The surface covered by the binder is a strongly basic face of a small protein, where arginines and lysines surround an exposed patch of aromatic and aliphatic side chains on a β-sheet. The target is the ribonuclease P protein component from a Myxococcales bacterium, a protein that assists a catalytic RNA in maturing transfer RNA. The binder is an 89-residue minibinder. Nothing described here was made or tested in a laboratory: the structures and the effects on binding are all computed.

Target sequence: MTETFPKAHRLRFRRQFLRVQRRGRRFDGQHMFLFVARDRAKGRRFGFTVSKKVGKAVTRNQVRRRLREVVRMHRSLFPMGFHYVIVARPKAAKTTFQLLKQDLLQIAQRVSS
Starting binder sequence: MERTFTYAGRTFRIVIYEDEDIIRDLREIMGLEEFREYFASLTDEEAFEEAEEQIRDGPDEDFLTFFPFYREENGEEYIAIVTMERVEE

The predicted pose of the binder on its target:
């Protein structure tokens, strides 16, 4: 048990404070938004969530595939050490791949700045 | 909770866990109503099934993937995380 009462409390307060300052960043676009959270494994992880209002599973999977392809092609724009949750808005299913890509890349530039 | 799932010659480790830090961050960014709009309310079995569907739809050779979901257990609701990692043969 490395978590003795006094030391564990001090570490939790410090870590919570640092996480609040560095985590919970939200970046909004027209077709999606992005959450950035700290990744304890020190890697990069991408989550793709598509709103239920987008439609049926086939449609949601299409949107997810498009977003994943953009991230795959441009992984270097996303700093290491974070989880990235990309949340598609309903209108993401009604736009072109090119517009979806432009929107996500603009967000990525803001994350890396 | 953890399972392995093999598809098209690739094996993935699927893990459901609660990360206090990620959950807190999501709640601070997003109100409960908005969270319920975008994230599914799932049982653990449904979360594994969703992960398997995402793997079948597009196995990821290039990066790890995950999703949060809204978990209901014993009359309480809270956020859990599913991760999907390809394991080496």
């Amino acid at each position: 048990m490395t978590e003795t009462f006094p030391k564990a409390h001090r570490l939790r307060f410090r870590r919570q404070f640092l996480r609040v300052q560095r985590r919970g960043r939200r970046f909004d676009g027209q077709h999606m938004f992005l959450f950035v959270a700290r990744d304890r494994a020190k890697g990069r992880r991408f989550g793709f969530t598509v709103s239920k209002k987008v439609g049926k599973a086939v449609t949601r999977n299409q949107v997810r595939r498009r977003l994943r392809e953009v991230v795959r092609m441009h992984r270097s724009l996303f700093p290491m050490g974070f989880h990235y949750v990309i949340v598609a808005r309903p209108k993401a299913a009604k736009t072109t791949f090119q517009l979806l890509k432009q929107d996500l890349l603009q967000i990525a530039q803001r994350v890396s700045s | 909770m953890e399972r392995t799932f093999t598809y098209a010659g690739r094996t993935f480790r699927i893990v459901i866990y609660e990360d206090e830090d990620i959950i807190r961050d999501l709640r601070e960014i997003m109100g409960l109503e908005e969270f319920r709009e975008y994230f599914a309310s799932l049982t653990d079995e449904e979360a594994f099934e969703e992960a398997e569907e995402q793997i079948r739809d597009g196995p990821d050779e290039d990066f790890l993937t995950f999703f949060p979901f809204y978990r209901e257990e014993n009359g309480e609701e809270y956020i859990a995380i599913v991760t999907m990692e390809r394991v080496e043969e």

In the starting model, the binder met this face with three helices and a strand. On helix 1, I22, L26 and I29 lay against the target's H83, F35, G24 and R26. On helix 2, E34 and E37 paired with the target's R26 and K53, while Y38 and F39 covered F33, T49, V85 and V87. On helix 3, E50 and D57 formed salt bridges with the target's R64 and R65. Strand 3 of the binder placed F66 over the target's R45, F46, G47, H83 and V85, with P68 beside it against V85. Each trial below changed one binder residue and was compared with the best design up to that point, called the parent sequence.

Trial 1 was the mutation P to Y at position 68, on strand 3. It was predicted to be helpful, and it was carried forward. P68 had touched only the target's V85. Y68 kept that contact and added a hydrogen bond to the target's H83. The likely reason is that tyrosine offers both an aromatic ring and a polar hydroxyl, where proline has neither. Elsewhere, the binder's Y78 gained a hydrogen bond to the target's R10.

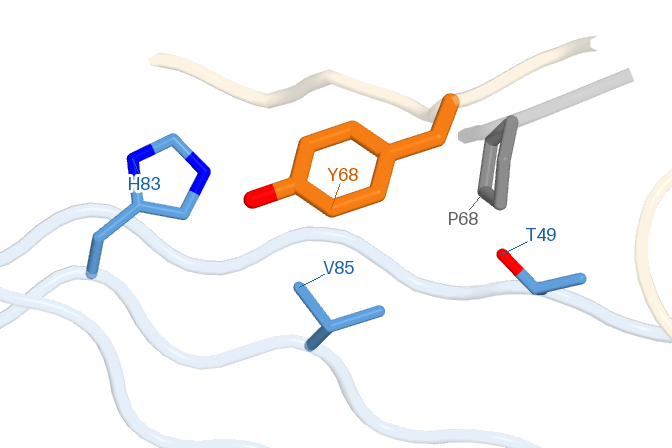
P68Y on the binder, with the old side chain in gray, the new one in orange and the target's T49, H83 and V85 in blue. Only one of the repeated predictions is pictured each time, with dashes for its possible hydrogen bonds; the text goes by what most predictions agree on, which may be fewer bonds.

Trial 2 was the mutation F to Q at position 66, also on strand 3. The prediction was harmful, and the parent sequence stayed as it was. F66 had rested on the target's R45, F46, G47, H83 and V85. In the new model the binder moved, and Q66 instead met the target's F17 and hydrogen-bonded to Q21. The loss probably reflects an uncharged polar side chain replacing a large greasy one, although the shift makes a residue-by-residue comparison uncertain.

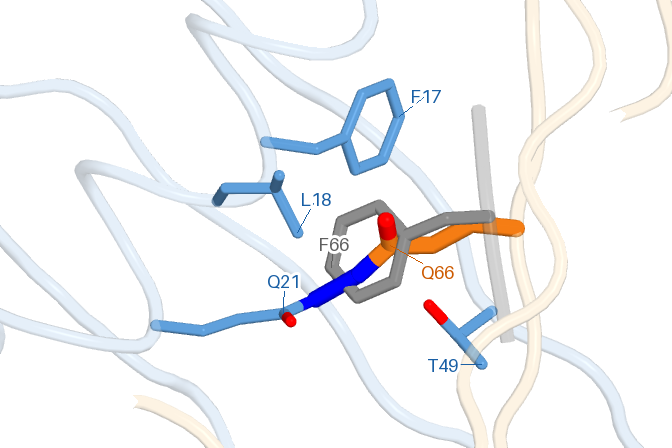
F66Q, with the old binder laid onto the new model, near the target's F17, L18, Q21 and T49.

Trial 3 took position 29, on helix 1, from I to V. This mutation was predicted to be helpful and joined P68Y in the parent sequence. I29 had packed against the target's R25 and F35; V29 packed against R26 and F35, and its backbone gained a hydrogen bond to R26. The binder also shifted, bringing its D19 and D21 into salt bridges with the target's R40 and R22. Valine is slightly smaller but still greasy, which may have preserved the contact with F35 while allowing the new fit. How much each change contributed cannot be separated.

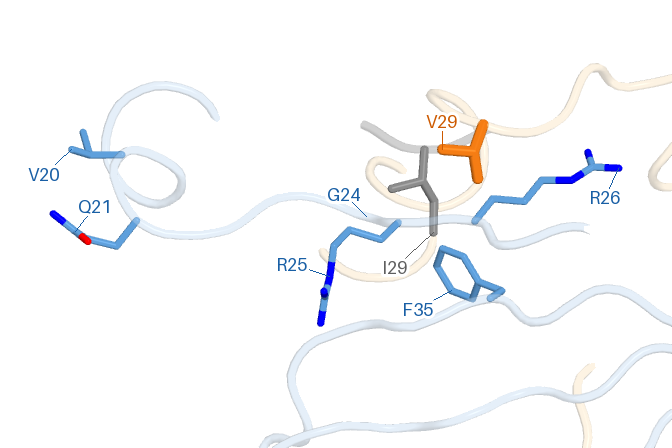
I29V on helix 1 of the binder, with the target's V20, Q21, G24, R25, R26 and F35.

Trial 4 returned to position 66 with the mutation F to E. It was predicted to be harmful and was not kept. E66 formed a salt bridge with the target's R45 and a hydrogen bond to H83, and its backbone paired with that of F48. What disappeared was the broad packing of F66 on R45, F46, G47, H83 and V85. The inference is that one favorable charge pair did not make up for the lost greasy surface.

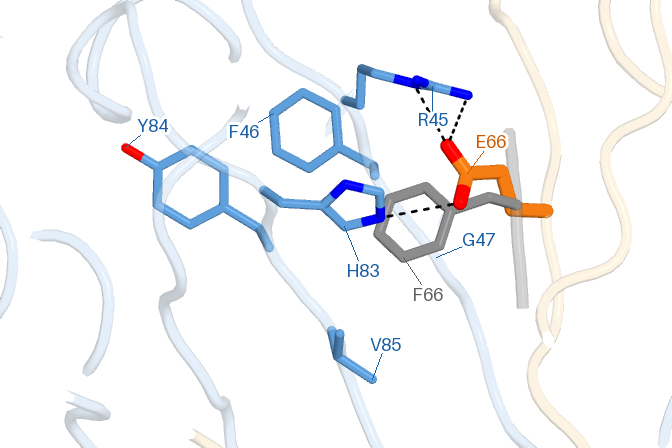
F66E on strand 3 of the binder, with the target's R45, F46, G47, H83, Y84 and V85.

Trial 5 placed N at position 66 instead of F. The predicted effect was strongly harmful, so the parent sequence was unchanged. N66 kept a hydrogen bond to the target's H83 and backbone pairing with F46 and F48, but the side-chain packing of F66 was gone. Asparagine is small as well as polar, so it probably left much of that patch uncovered. The binder also shifted and lost the salt bridges from its D19 and D21 to the target's R40 and R22, which may have added to the harm.

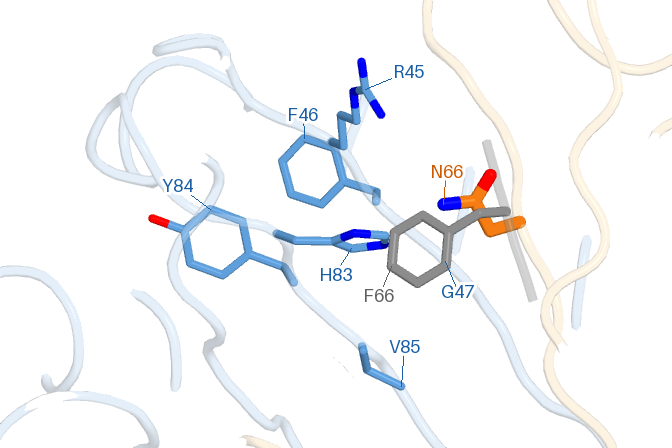
F66N on strand 3 of the binder, with the target's R45, F46, G47, H83, Y84 and V85.

Trial 6 was the mutation Y to F at position 17, on strand 2. It was predicted to be harmless, with no real change in either direction, and it was not carried forward. Y17 had only brushed the target's R40, and F17 of the binder made no lasting contact with the target. The swap removed a hydroxyl but kept the aromatic ring, which fits the neutral result.

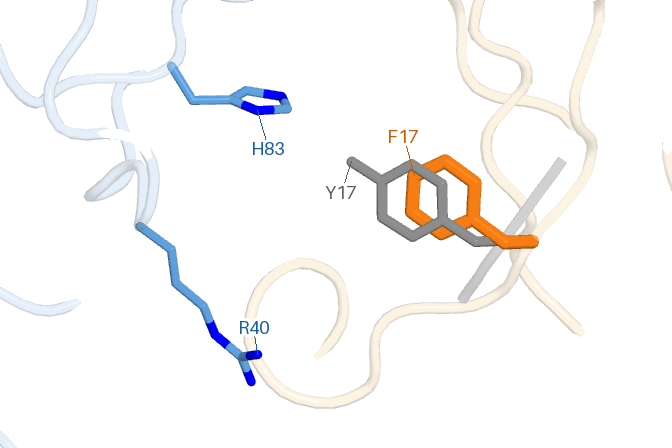
Y17F on strand 2 of the binder, with the target's R40 and H83.

Trial 7 changed L to E at position 26, on helix 1. This was predicted to be strongly harmful, and the mutation was dropped. L26 had packed against the target's F35. With E26 the model no longer settled on a trustworthy placement of the binder, so there are no new contacts to interpret. A plausible reason is that a charged side chain was a poor replacement for a greasy one facing an aromatic ring.

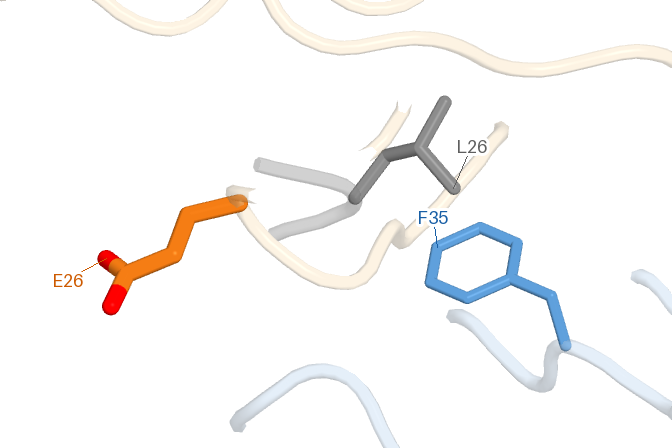
L26E, with the variant laid onto the earlier design's position, near the target's F35.

Trial 8 was the mutation E to D at position 34, on helix 2. It was judged harmful by prediction and was not adopted. E34 had formed a salt bridge with the target's R26, whereas D34 made only marginal contact with it. Aspartate carries the same charge on a shorter side chain, so reach is the likely difference. The binder also shifted, and its D21 lost its salt bridge with the target's R22.

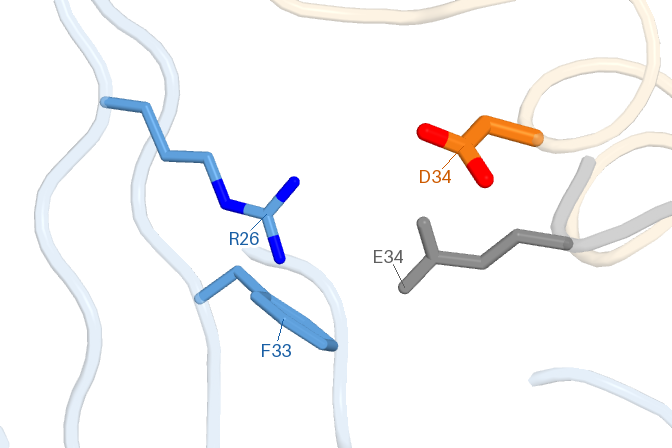
E34D on helix 2 of the binder, with the target's R26 and F33.

Trial 9 repeated the mutation F to Q at position 66, now in a parent sequence that also carried V29. The prediction was strongly harmful, and F66 remained. This time Q66 stayed near the original patch, touching and hydrogen-bonding to the target's H83 while its backbone paired with F46 and F48. Contact with R45, G47 and V85 was lost, along with the salt bridge from the binder's D19 to the target's R40. Again, the polar side chain seems to have been a weak substitute for the phenyl ring.

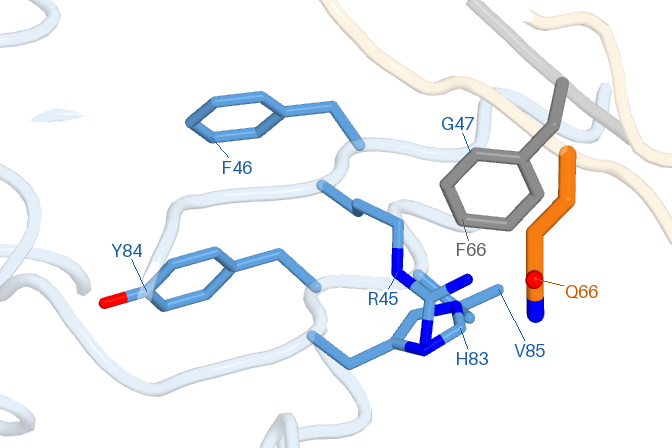
F66Q in the parent carrying V29, with the target's R45, F46, G47, H83, Y84 and V85.

Trial 10 was the mutation A to D at position 40, in the loop after helix 2. It was predicted to be helpful, and D40 entered the parent sequence alongside Y68 and V29. A40 had made no lasting contact with the target. D40 packed against the target's S51 and K52, and its side chain hydrogen-bonded to S51 and to the backbone of K52. A small acidic side chain plausibly suits this polar, basic corner. The gain came even though the binder's E37 lost its packing on K53 and D21 lost its salt bridge with R22.

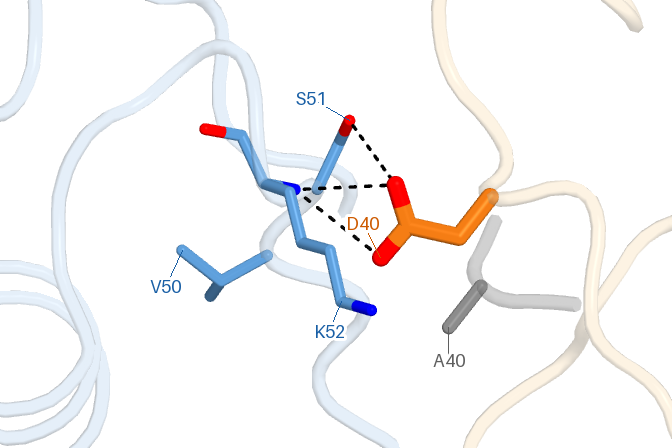
A40D in the loop after helix 2 of the binder, with the target's V50, S51 and K52.

Trial 11 replaced F with M at position 63, in the loop before strand 3. The mutation was predicted to be harmful and went no further. F63 had no lasting contact in this parent sequence, while M63 packed against the target's F48, R68, V71 and R72. Those gains do not explain the result. Nearby, the binder's T65 lost a hydrogen bond to the backbone of F46, and the backbone of Y68 lost one to T49, but whether these losses were responsible is unclear.

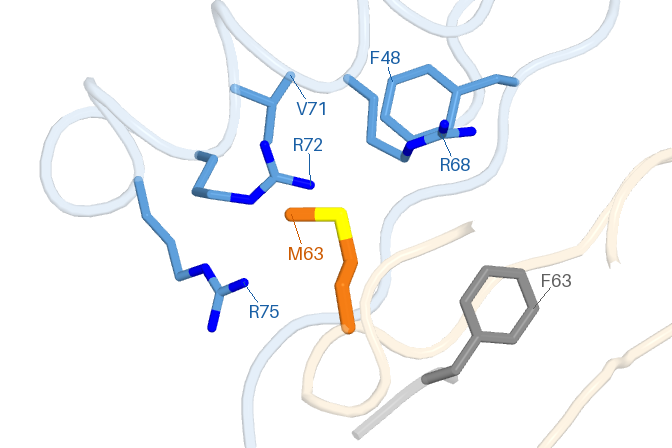
F63M, with the old binder laid onto the new model, near the target's F48, R68, V71, R72 and R75.

Trial 12 tested F to Q at position 66 once more, with D40 now present. It was predicted to be harmful, and the parent sequence stood. Q66 held a hydrogen bond and some packing at the target's H83 and kept its backbone pairing with F48, but gave up R45, F46, G47 and V85. The same inference applies: the polar contact did not replace the greasy coverage.

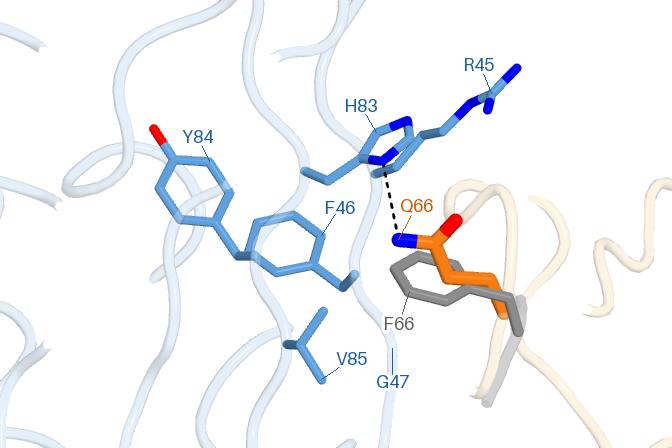
F66Q in the parent carrying D40, with the target's R45, F46, G47, H83, Y84 and V85.

Trial 13 did the same for F to N at position 66. Harm was predicted here too, and the mutation was set aside. N66 retained only the backbone pairing with the target's F48, with no side-chain contact left. The binder's E18 gained a salt bridge with the target's R10, which evidently did not compensate. The small polar side chain was probably too short and too polar for this patch.

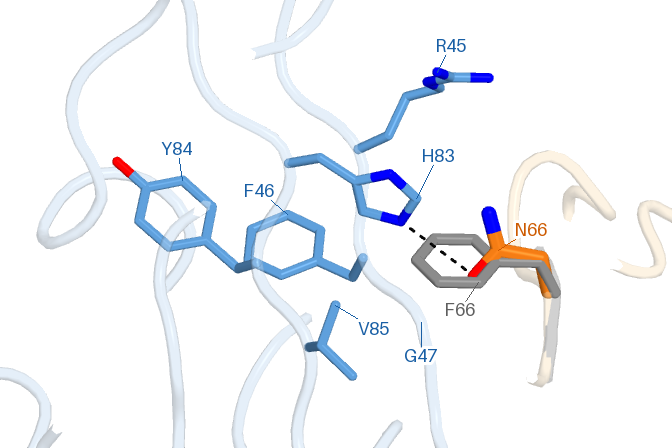
F66N in the parent carrying D40, with the target's R45, F46, G47, H83, Y84 and V85.

Trial 14 was the mutation Y to M at position 17, on strand 2. It was predicted to be harmful and was not kept. Y17 had made slight contact with the target's H83, and M17 made no lasting contact. The loss of an aromatic ring, which phenylalanine had preserved, may matter here, but so small a contact is thin evidence.

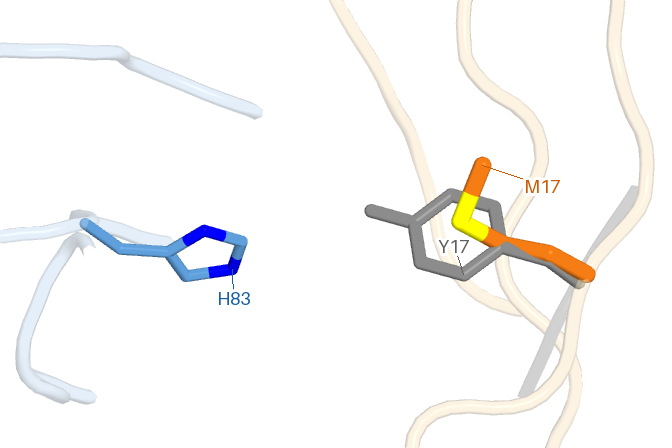
Y17M on strand 2 of the binder, with the target's H83.

Trial 15 changed L to Q at position 42, in the loop after helix 2. The prediction was harmful, leaving the parent sequence in place. Both L42 and Q42 only grazed the target's K52, so the direct contacts do not account for the result. The binder shifted, and the backbone of Y68 lost its hydrogen bond to T49.

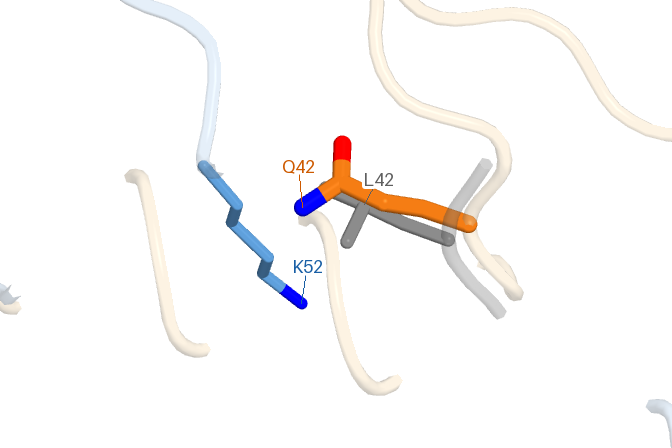
L42Q in the loop after helix 2 of the binder, with the target's K52.

Trial 16 was the mutation D to R at position 40. It was predicted to be harmful and was rejected. D40's contacts with the target's S51 and K52 vanished, and R40 of the binder sat close to the target's R60. Two positive charges near each other repel, which is the likely reason.

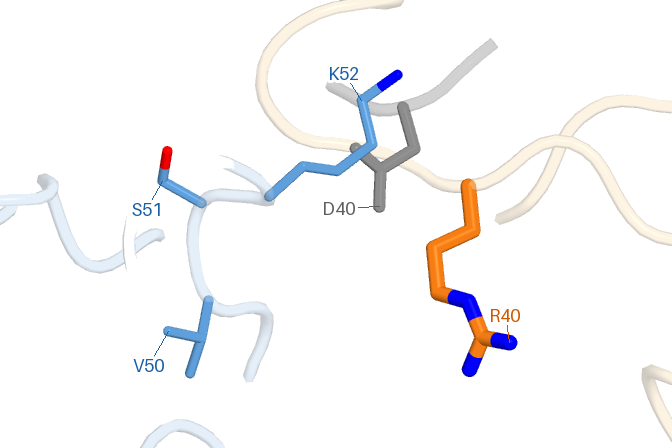
D40R in the loop after helix 2 of the binder, with the target's V50, S51 and K52.

The best design was therefore the one from trial 10, which combined P68Y, I29V and A40D. Its predicted improvement over the starting design was large.

Final binder sequence: MERTFTYAGRTFRIVIYEDEDIIRDLREVMGLEEFREYFDSLTDEEAFEEAEEQIRDGPDEDFLTFFYFYREENGEEYIAIVTMERVEE

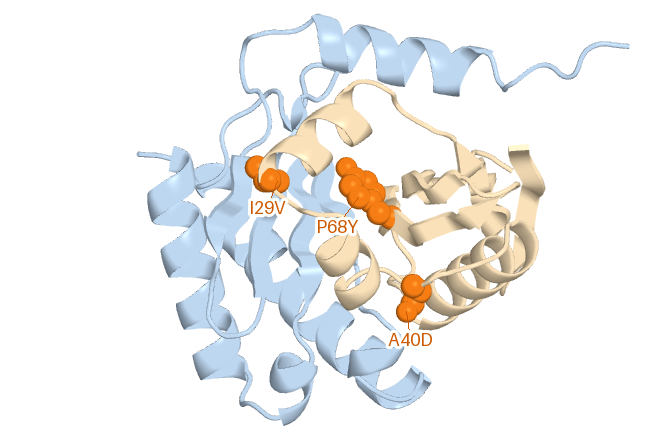
The whole final complex, with the target in pale blue, the binder in pale orange and the changed side chains at positions 29, 40 and 68 as orange spheres.

The predictions favor a binder that is greasy at its center and acidic around it. Position 66 is the clearest case: it wants a large aromatic side chain over the target's R45, F46, G47, H83 and V85. Glutamine, asparagine and glutamate were all predicted to be harmful there, even when they bonded to H83 or R45, so a new polar contact should not be taken as a fair trade for that packing. Next to it, position 68 favored tyrosine over proline. On helix 1, position 26 should stay greasy against the target's F35, and position 29 favored valine over isoleucine, though a shift of the whole binder accompanied that gain.

Around this center, acids suit the target's many arginines and lysines, provided they are the right length. Position 34 favored glutamate over the shorter aspartate for reaching R26, while position 40 favored aspartate over both alanine and arginine beside S51 and K52. Positive charge at position 40 is best avoided. The salt bridges of E50 and D57 with R64 and R65 persisted in the final model and are sensible to keep, although neither residue was tested. Position 17 tolerated phenylalanine but not methionine, which hints at a preference for an aromatic ring. Positions 42 and 63 are best left as leucine and phenylalanine, for reasons the contacts do not reveal.